# Shaping a nanobody against a putative transcriptional regulator

The target is a putative transcriptional regulator from Eubacteriales.

Target sequence: MNLPLLIQIRAETGLTQKDMAQKLNYKNKASYCLIENGKTKVTIDLALKIKNILKLNEDDFNKIFFEN

Starting nanobody, numbered sequentially along its chain: EVQLLESGGGEVQPGGSLRLSCAASGSAISLYNMSWYRQAPGKQREWVSTITIKGSLVYAESVKGRFTISRDNAKNTLYLQMSSLRAEDTAVYYCARRTDGDRSYTDDGYYWGQGTLVTVKP

Predicted structure:
């Protein structure tokens, strides 16, 4: 998972970690922070939710979640 | 038309500091998330930092604690204060803004400046 690219695109979209947690229906931003720190396994279902929130095109989606 | 013009690059010793500026015209930077990127010789362009419309500051891990992004909306100017510079920070630095539309076949979805060269002597 390309964490630097995820962080870049979230930042350039203008969403905070708190915003991401809220859109994913987490109780607090700490749950999303674990994702960006590489401490949470990201399922395909979670990856698709993030794709929708950040409006990732297919290239960015693949680069973040499926390319090393 | 949107134009971005970087300045402030130069040669510096390891451990030194530089302040980069990006003067914008054609749109107000206060309305957009603004970013710095850099490209070292022979490497791909990499993201450095973003300041959001709301003023949140986000940094690549490699520069966190050493670089500070800021802006002056009245001067329509974006800044990057670099400190504790290292040889690996040697690159051409670009300011960038995403376009308003989707990425098209003929562009990468960003407005770019011309770049300013930062050289950290070995």
């Amino acid at each position: 998972m390309n964490l630097p690219l995820l962080i870049q695109i979230r930042a350039e979209t203008g969403l905070t970690q708190k915003d991401m947690a809220q859109k994913l229906n987490y109780k607090n931003k700490a749950s999303y922070c674990l994702i960006e720190n590489g401490k949470t396994k990201v399922t395909i279902d979670l990856a698709l939710k993030i794709k929708n929130i950040l409006k990732l095109n297919e290239d960015d989606f693949n680069k973040i979640f499926f390319e090393n | 038309e949107v134009q971005l013009l970087e300045s402030g690059g130069g040669e510096v010793q390891p451990g030194g500091s530089l302040r980069l500026s990006c003067a914008a015209s054609g749109s107000a930077i206060s309305l957009y998330n603004m970013s710095w990127y850099r490209q070292a010789p022979g490497k791909q362009r990499e993201w450095v930092s973003t300041i959001t419309i709301k003023g949140s500051l986000v940094y690549a891990e490699s520069v966190k604690g050493r670089f500070t992004i800021s802006r002056d909306n009245a001067k329509n100017t974006l800044y990057l204060q670099m400190s504790s510079l290292r040889a690996e920070d040697t690159a051409v630095y670009y300011c960038a803004r995403r376009t308003d539309g989707d990425r098209s076949y003929t562009d990468d979805g960003y407005y770019w400046g011309q770049g300013t060269l930062v050289t950290v002597k070995p």

All structures and binding effects described here are model predictions, and none is an experimental finding.

## Mutant 1: T50S

Relative to the starting nanobody, our first baseline, T50S is predicted to bind worse. In the binder's CDR2 loop, Thr50 rests against target Ala11 and Glu12. Serine keeps the hydroxyl but lacks the methyl group, which may be what fills the space beside them. The mutant cannot be placed reliably on the target, so this remains an inference. Thr50 stays.

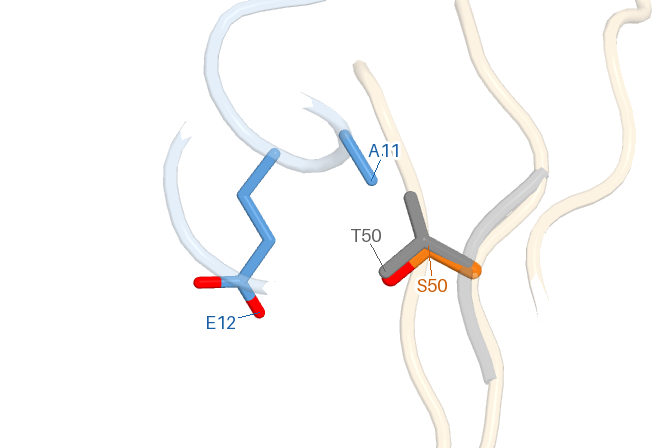
T50S laid onto the earlier design's pose, with the old side chain gray, the new one orange and target Ala11 and Glu12 blue. Dashes in these pictures mark polar contacts in a single prediction; the text counts only contacts that most of the models share.

## Mutant 2: Y110N

Modelled against the target, Y110N shows a loss in affinity. The binder's Tyr110, in CDR3, both lies against target Glu12 and hydrogen-bonds to it. Asparagine can also donate a hydrogen bond, but probably lacks the reach and surface to stand in for the ring. The mutant's pose is uncertain, and the baseline stands.

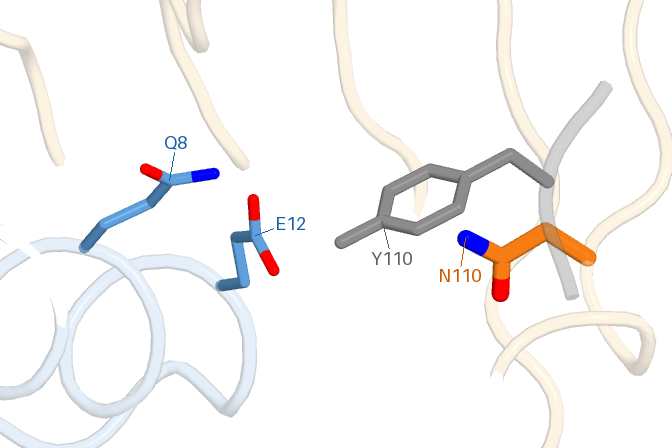
Y110N with target Gln8 and Glu12.

## Mutant 3: T52S and D107S

The computed effect of T52S with D107S is positive for binding. In CDR2, Thr52 sits against target Gly14, which the smaller serine only grazes. Position 107 in CDR3 has no lasting target contact before or after. Removing a negative charge may help against a site bearing acidic residues, but the contacts do not explain the gain, and neither replacement can be credited alone. Both enter the baseline.

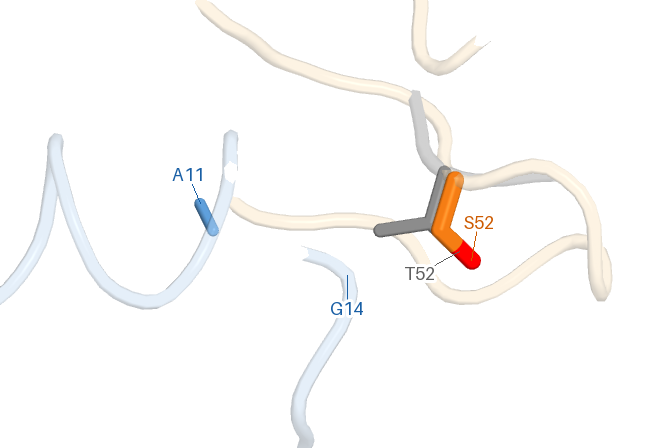
T52S with target Ala11 and Gly14.

## Mutant 4: R103L and Y110S

Computationally, the binder carrying R103L and Y110S compares very unfavorably with the baseline. Of these CDR3 residues, Arg103 has no stable partner at this stage, while Tyr110 engages target Glu12. Shrinking the tyrosine is therefore the likelier cause, although the replacements come together and the mutant has no dependable pose. Neither is kept.

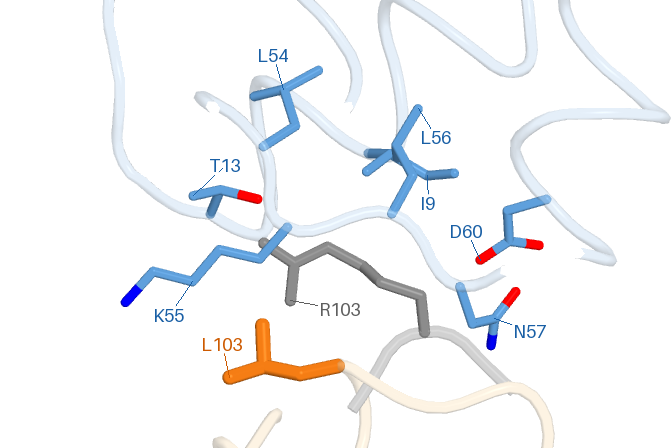
R103L laid onto the earlier design's pose, with target residues including Lys55, Asn57 and Asp60.

## Mutant 5: D108E

Relative to the baseline, D108E is predicted to bind far better. The replacement keeps the negative charge and lengthens this CDR3 side chain by one methylene, and neither version holds a contact with the target. The new interactions appear nearby: the backbone of binder Tyr105 hydrogen-bonds to target Asp60, and binder Tyr110 gains a hydrogen bond to target Gln8. Glutamate may act indirectly, by changing how the loop sits. It joins the baseline.

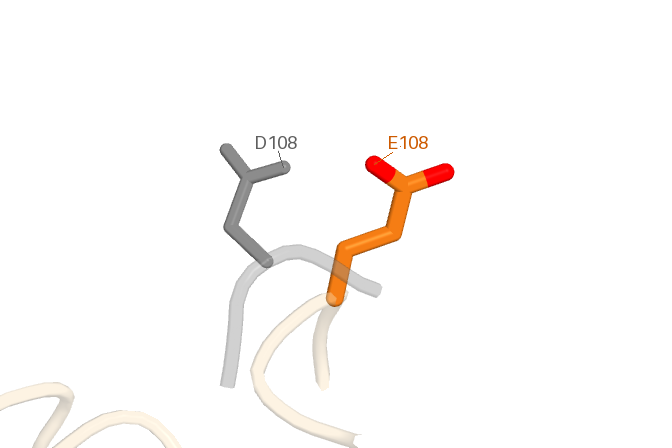
D108E with the old binder laid onto the new pose and no target residue close enough to draw.

## Mutant 6: T50L and S104N

The mutant with T50L and S104N shows a large loss in predicted affinity. Leucine brings extra bulk and no hydroxyl to the spot where binder Thr50 meets target Ala11 and Glu12. Ser104 in CDR3 only brushes target Asn57 and Asp60, so crowding at position 50 is the more plausible cause, though there is no trustworthy pose to confirm it. Both replacements are dropped.

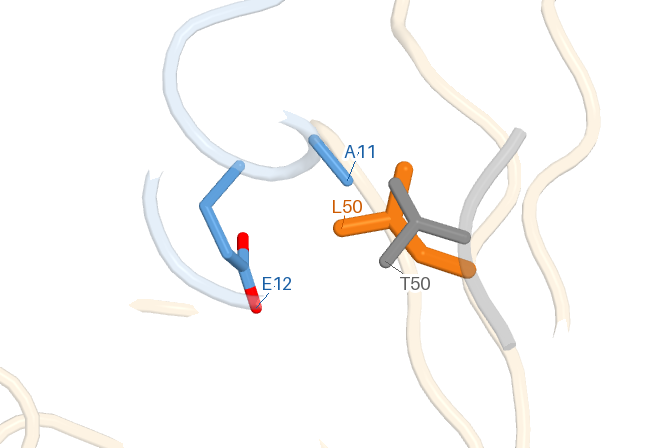
T50L with target Ala11 and Glu12.

## Mutant 7: S104K

For S104K, the computed outcome is negative for binding. Lysine gives up the serine's faint contact with target Asn57 and Asp60 and forms no salt bridge. Binder Tyr105 also loses its packing and backbone hydrogen bond with target Asp60, and binder Tyr110 its bond to target Gln8. The long, charged side chain seems to unsettle CDR3, so a nearby acid is no guarantee that a lysine will help. Ser104 stays.

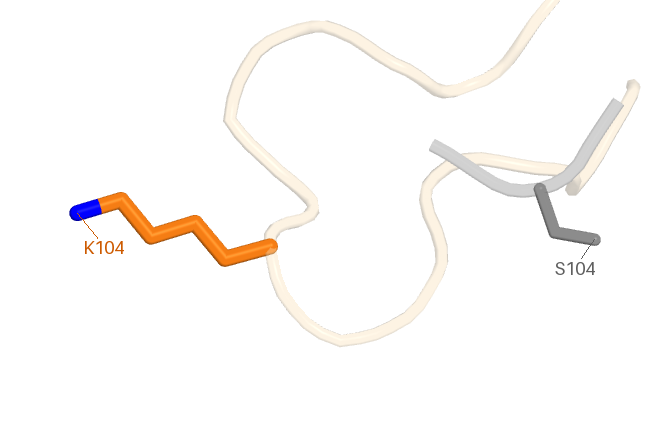
S104K with the old binder laid onto the new pose and no target residue near enough to show.

## Mutant 8: S56N

In the model, the binder carrying S56N binds comparably to the baseline. Ser56 in CDR2 just reaches target Thr16, and the larger asparagine settles against it. The added contact brings no evident benefit, perhaps because a polar side chain here is as well served by water. The replacement is not carried forward.

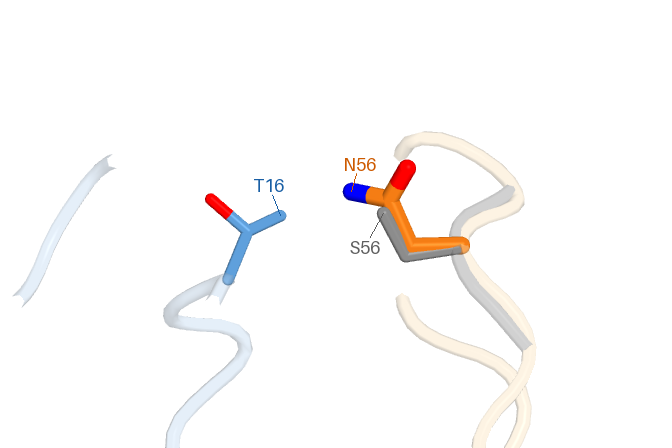
S56N with target Thr16.

## Mutant 9: T99K and T106S

Together, T99K and T106S are expected to bind better than the baseline. Both lie in CDR3. Position 99 has no persistent target contact as either threonine or lysine, and serine at 106 loses a glancing contact with target Lys63. The contacts leave the gain unexplained, though loop shape or the added positive charge could contribute. The pair is carried forward.

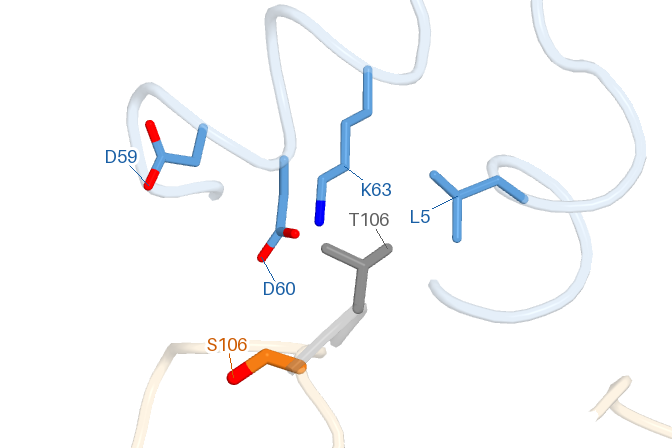
T106S with target Leu5, Asp59, Asp60 and Lys63.

## Mutant 10: S35I and R103Y

Modelled against the target, S35I with R103Y gives a large loss in affinity. Ser35 in CDR1 hydrogen-bonds to target Glu12, whereas isoleucine can only press a nonpolar surface against it, a poor trade for a carboxylate. Binder Arg103 by now leans on target Lys55, a contact that tyrosine does not keep.

Elsewhere, binder Tyr37 and Thr50 lose their packing with target Gln8 and Glu12, respectively, and binder Tyr110 loses its bond to Gln8. Either replacement could contribute, and neither is kept.

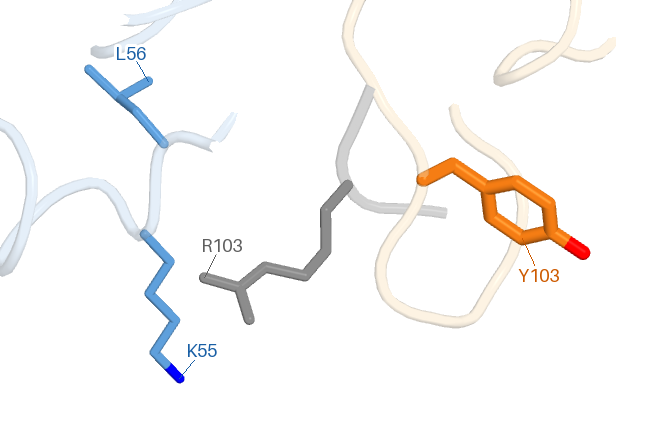
R103Y with target Lys55 and Leu56.

## Mutant 11: N33Q and V58Y

The computed effect of N33Q with V58Y is strongly negative for binding. Asn33 in CDR1 hydrogen-bonds to the backbone of target Glu12, and Val58 in CDR2 nestles against target Ala11. Glutamine may overshoot a bond that needs precise spacing, and tyrosine may be too large for the valine's place. With no reliable pose and both changed at once, these explanations cannot be separated. The baseline is unchanged.

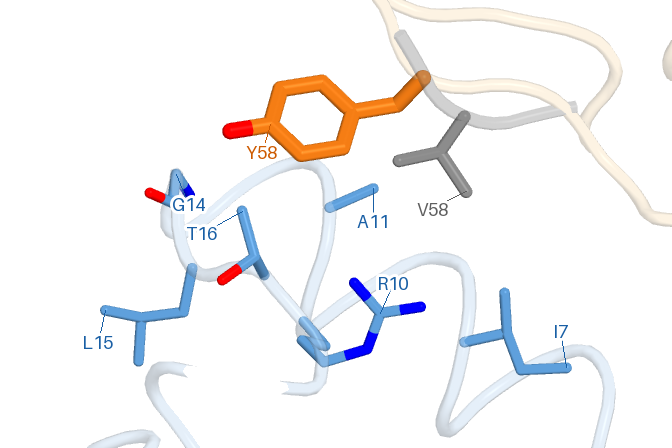
V58Y with target residues including Ile7, Arg10 and Ala11.

## Mutant 12: Y110V

Computationally, the binder carrying Y110V binds much less favorably than the baseline. Tyr110 hydrogen-bonds to target Gln8 and Glu12 and lies against the latter, and the short, nonpolar valine does none of this. Binder Tyr37 shifts its packing from Gln8 to Glu12, and binder Tyr105 stops packing against target Asp60. Binder Arg98 gains a salt bridge with Glu12, which apparently cannot make up for the tyrosine. Tyr110 stays.

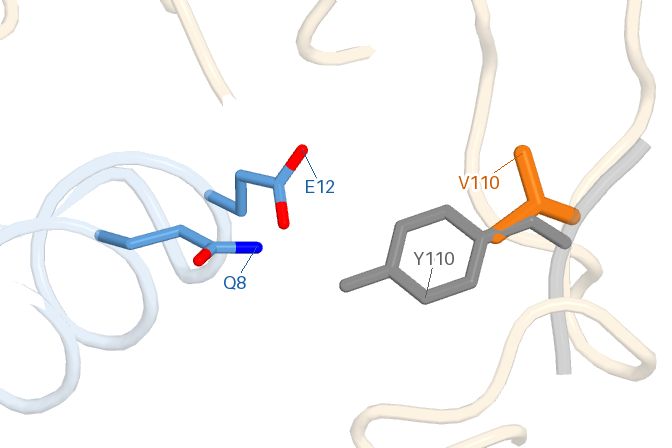
Y110V with target Gln8 and Glu12.

## Mutant 13: T50Q and Y105I

Relative to the baseline, T50Q with Y105I is predicted to bind far worse. Glutamine puts a long polar side chain where Thr50 fits against target Ala11 and Glu12. Isoleucine removes the flat ring with which Tyr105 meets target Ile9 and Asp60. Either change could spoil the fit, and the model finds no convincing placement for the mutant. Both are discarded.

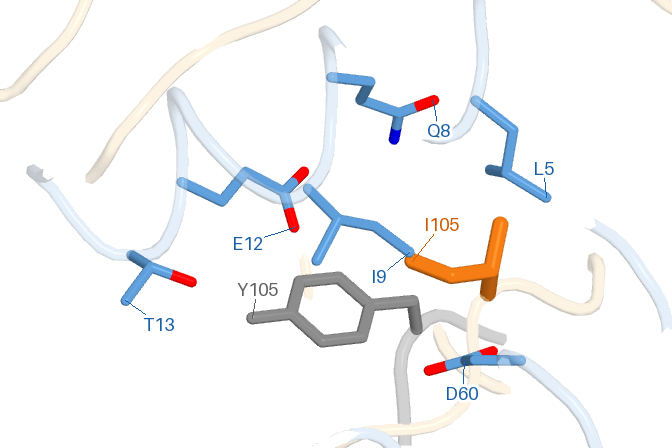
Y105I with target residues including Ile9, Glu12 and Asp60.

## Mutant 14: R98S

R98S shows a large loss in modelled affinity. Arg98 in CDR3 only skims target Glu12, and serine has no stable contact. Yet binder Tyr37 loses its packing against target Gln8, binder Tyr110 its hydrogen bond to Gln8, and binder Tyr105 its backbone bond to target Asp60. The arginine may brace the loop while supplying positive charge near Glu12, roles that direct contacts would understate. It is retained.

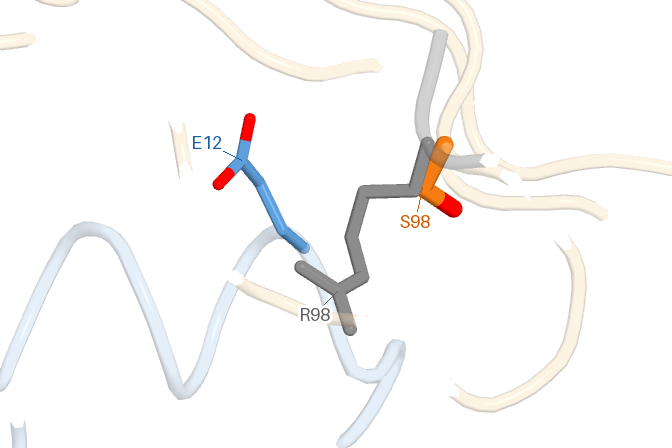
R98S with target Glu12.

## Mutant 15: T50M

For T50M, the computed outcome is strongly negative for binding. Methionine is flexible and hydrophobic, but with it replacing the threonine that meets target Ala11 and Glu12, the pose becomes uncertain. Serine also does worse here, as do the pairs containing leucine and glutamine. Together these suggest a tight space that threonine fills and longer side chains overfill. Thr50 stays.

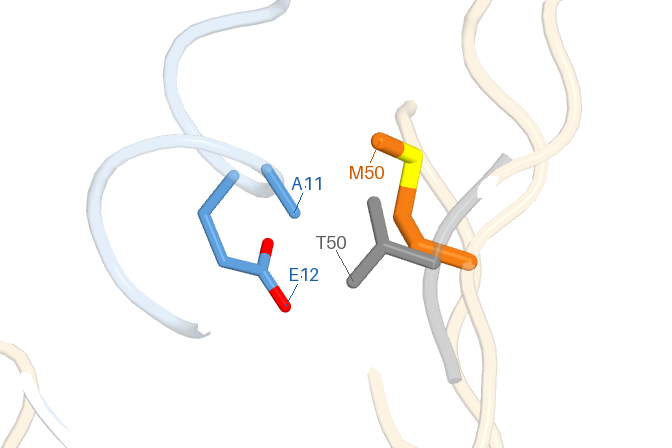
T50M with target Ala11 and Glu12.

## Mutant 16: Y105F and G109S

In the model, the binder carrying Y105F and G109S binds about as well as the baseline. Phe105 keeps the packing against target Ile9 and Asp60 and the backbone hydrogen bond to Asp60, suggesting that the hydroxyl is dispensable here. Position 109, also in CDR3, holds no target contact either way. Binder Tyr37 gains packing against target Glu12, while binder Tyr110 loses its bond to target Gln8. Neither replacement is adopted.

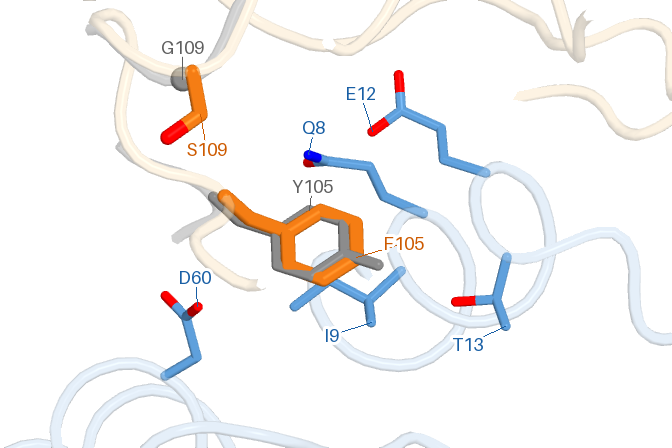
Y105F and G109S with target Gln8, Ile9, Glu12, Thr13 and Asp60.

## Mutant 17: Y110F

Relative to the baseline, Y110F is expected to bind worse. The ring still lies against target Glu12, but without the hydroxyl its hydrogen bonds to target Gln8 and Glu12 disappear. Binder Tyr105 gains packing against Glu12, while binder Tyr37 and Thr50 lose theirs against Gln8 and Glu12, respectively. The predicted loss is smaller than with valine, suggesting that ring and hydroxyl both contribute. Tyr110 is retained.

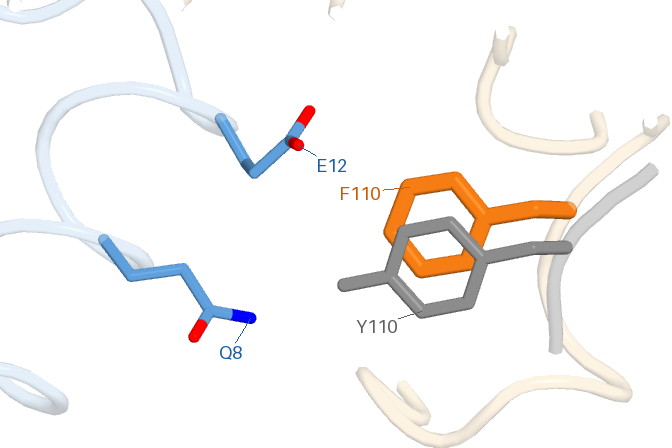
Y110F with target Gln8 and Glu12.

## What the predictions favor

The best design is mutant 9, which carries T52S, T99K, T106S, D107S and D108E and is predicted to bind far better than the start, with a confidently modelled interface.

Final sequence: EVQLLESGGGEVQPGGSLRLSCAASGSAISLYNMSWYRQAPGKQREWVSTISIKGSLVYAESVKGRFTISRDNAKNTLYLQMSSLRAEDTAVYYCARRKDGDRSYSSEGYYWGQGTLVTVKP

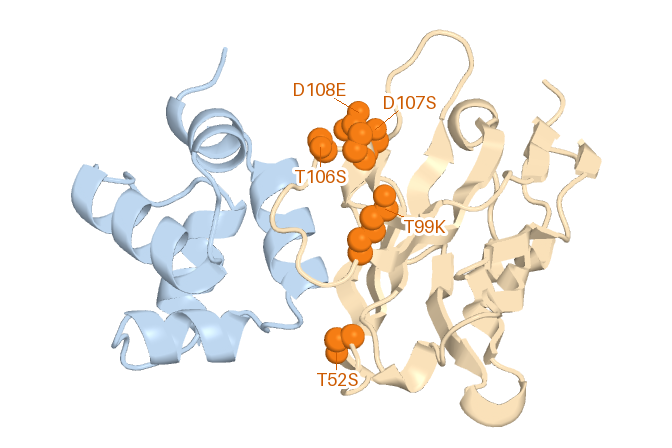
The whole final complex, with the target pale blue, the binder pale orange and side chains that differ from the start as orange spheres.

The predictions favor a binder that surrounds Glu12, on the target's helix, with hydrogen-bond partners. Binder Ser35, framework Tyr37 and Tyr110 bond to it, Asn33 reaches its backbone, and both tyrosines also bond to target Gln8. Position 110 does best with both an aromatic ring and a hydroxyl.

Close packing supports this polar center. The binder's framework Trp47 covers target Ile7, Gln8 and Ala11, while the compact, branched Thr50 and Val58 fit against Ala11. In CDR3, Arg103 rests on target Lys55, and position 105 meets target Ile9 and Asp60, apparently accepting either tyrosine or phenylalanine. Residues with little direct contact matter too: the models favor arginine at 98 and glutamate at 108, possibly because they position the loop.

The changes to avoid are shrinking or lengthening Thr50, stripping the ring or hydroxyl from Tyr110, shortening Arg98 to serine and placing lysine at 104. On the less certain evidence of paired replacements, the predictions also disfavor a nonpolar side chain at 35 and extra bulk at 33 and 58.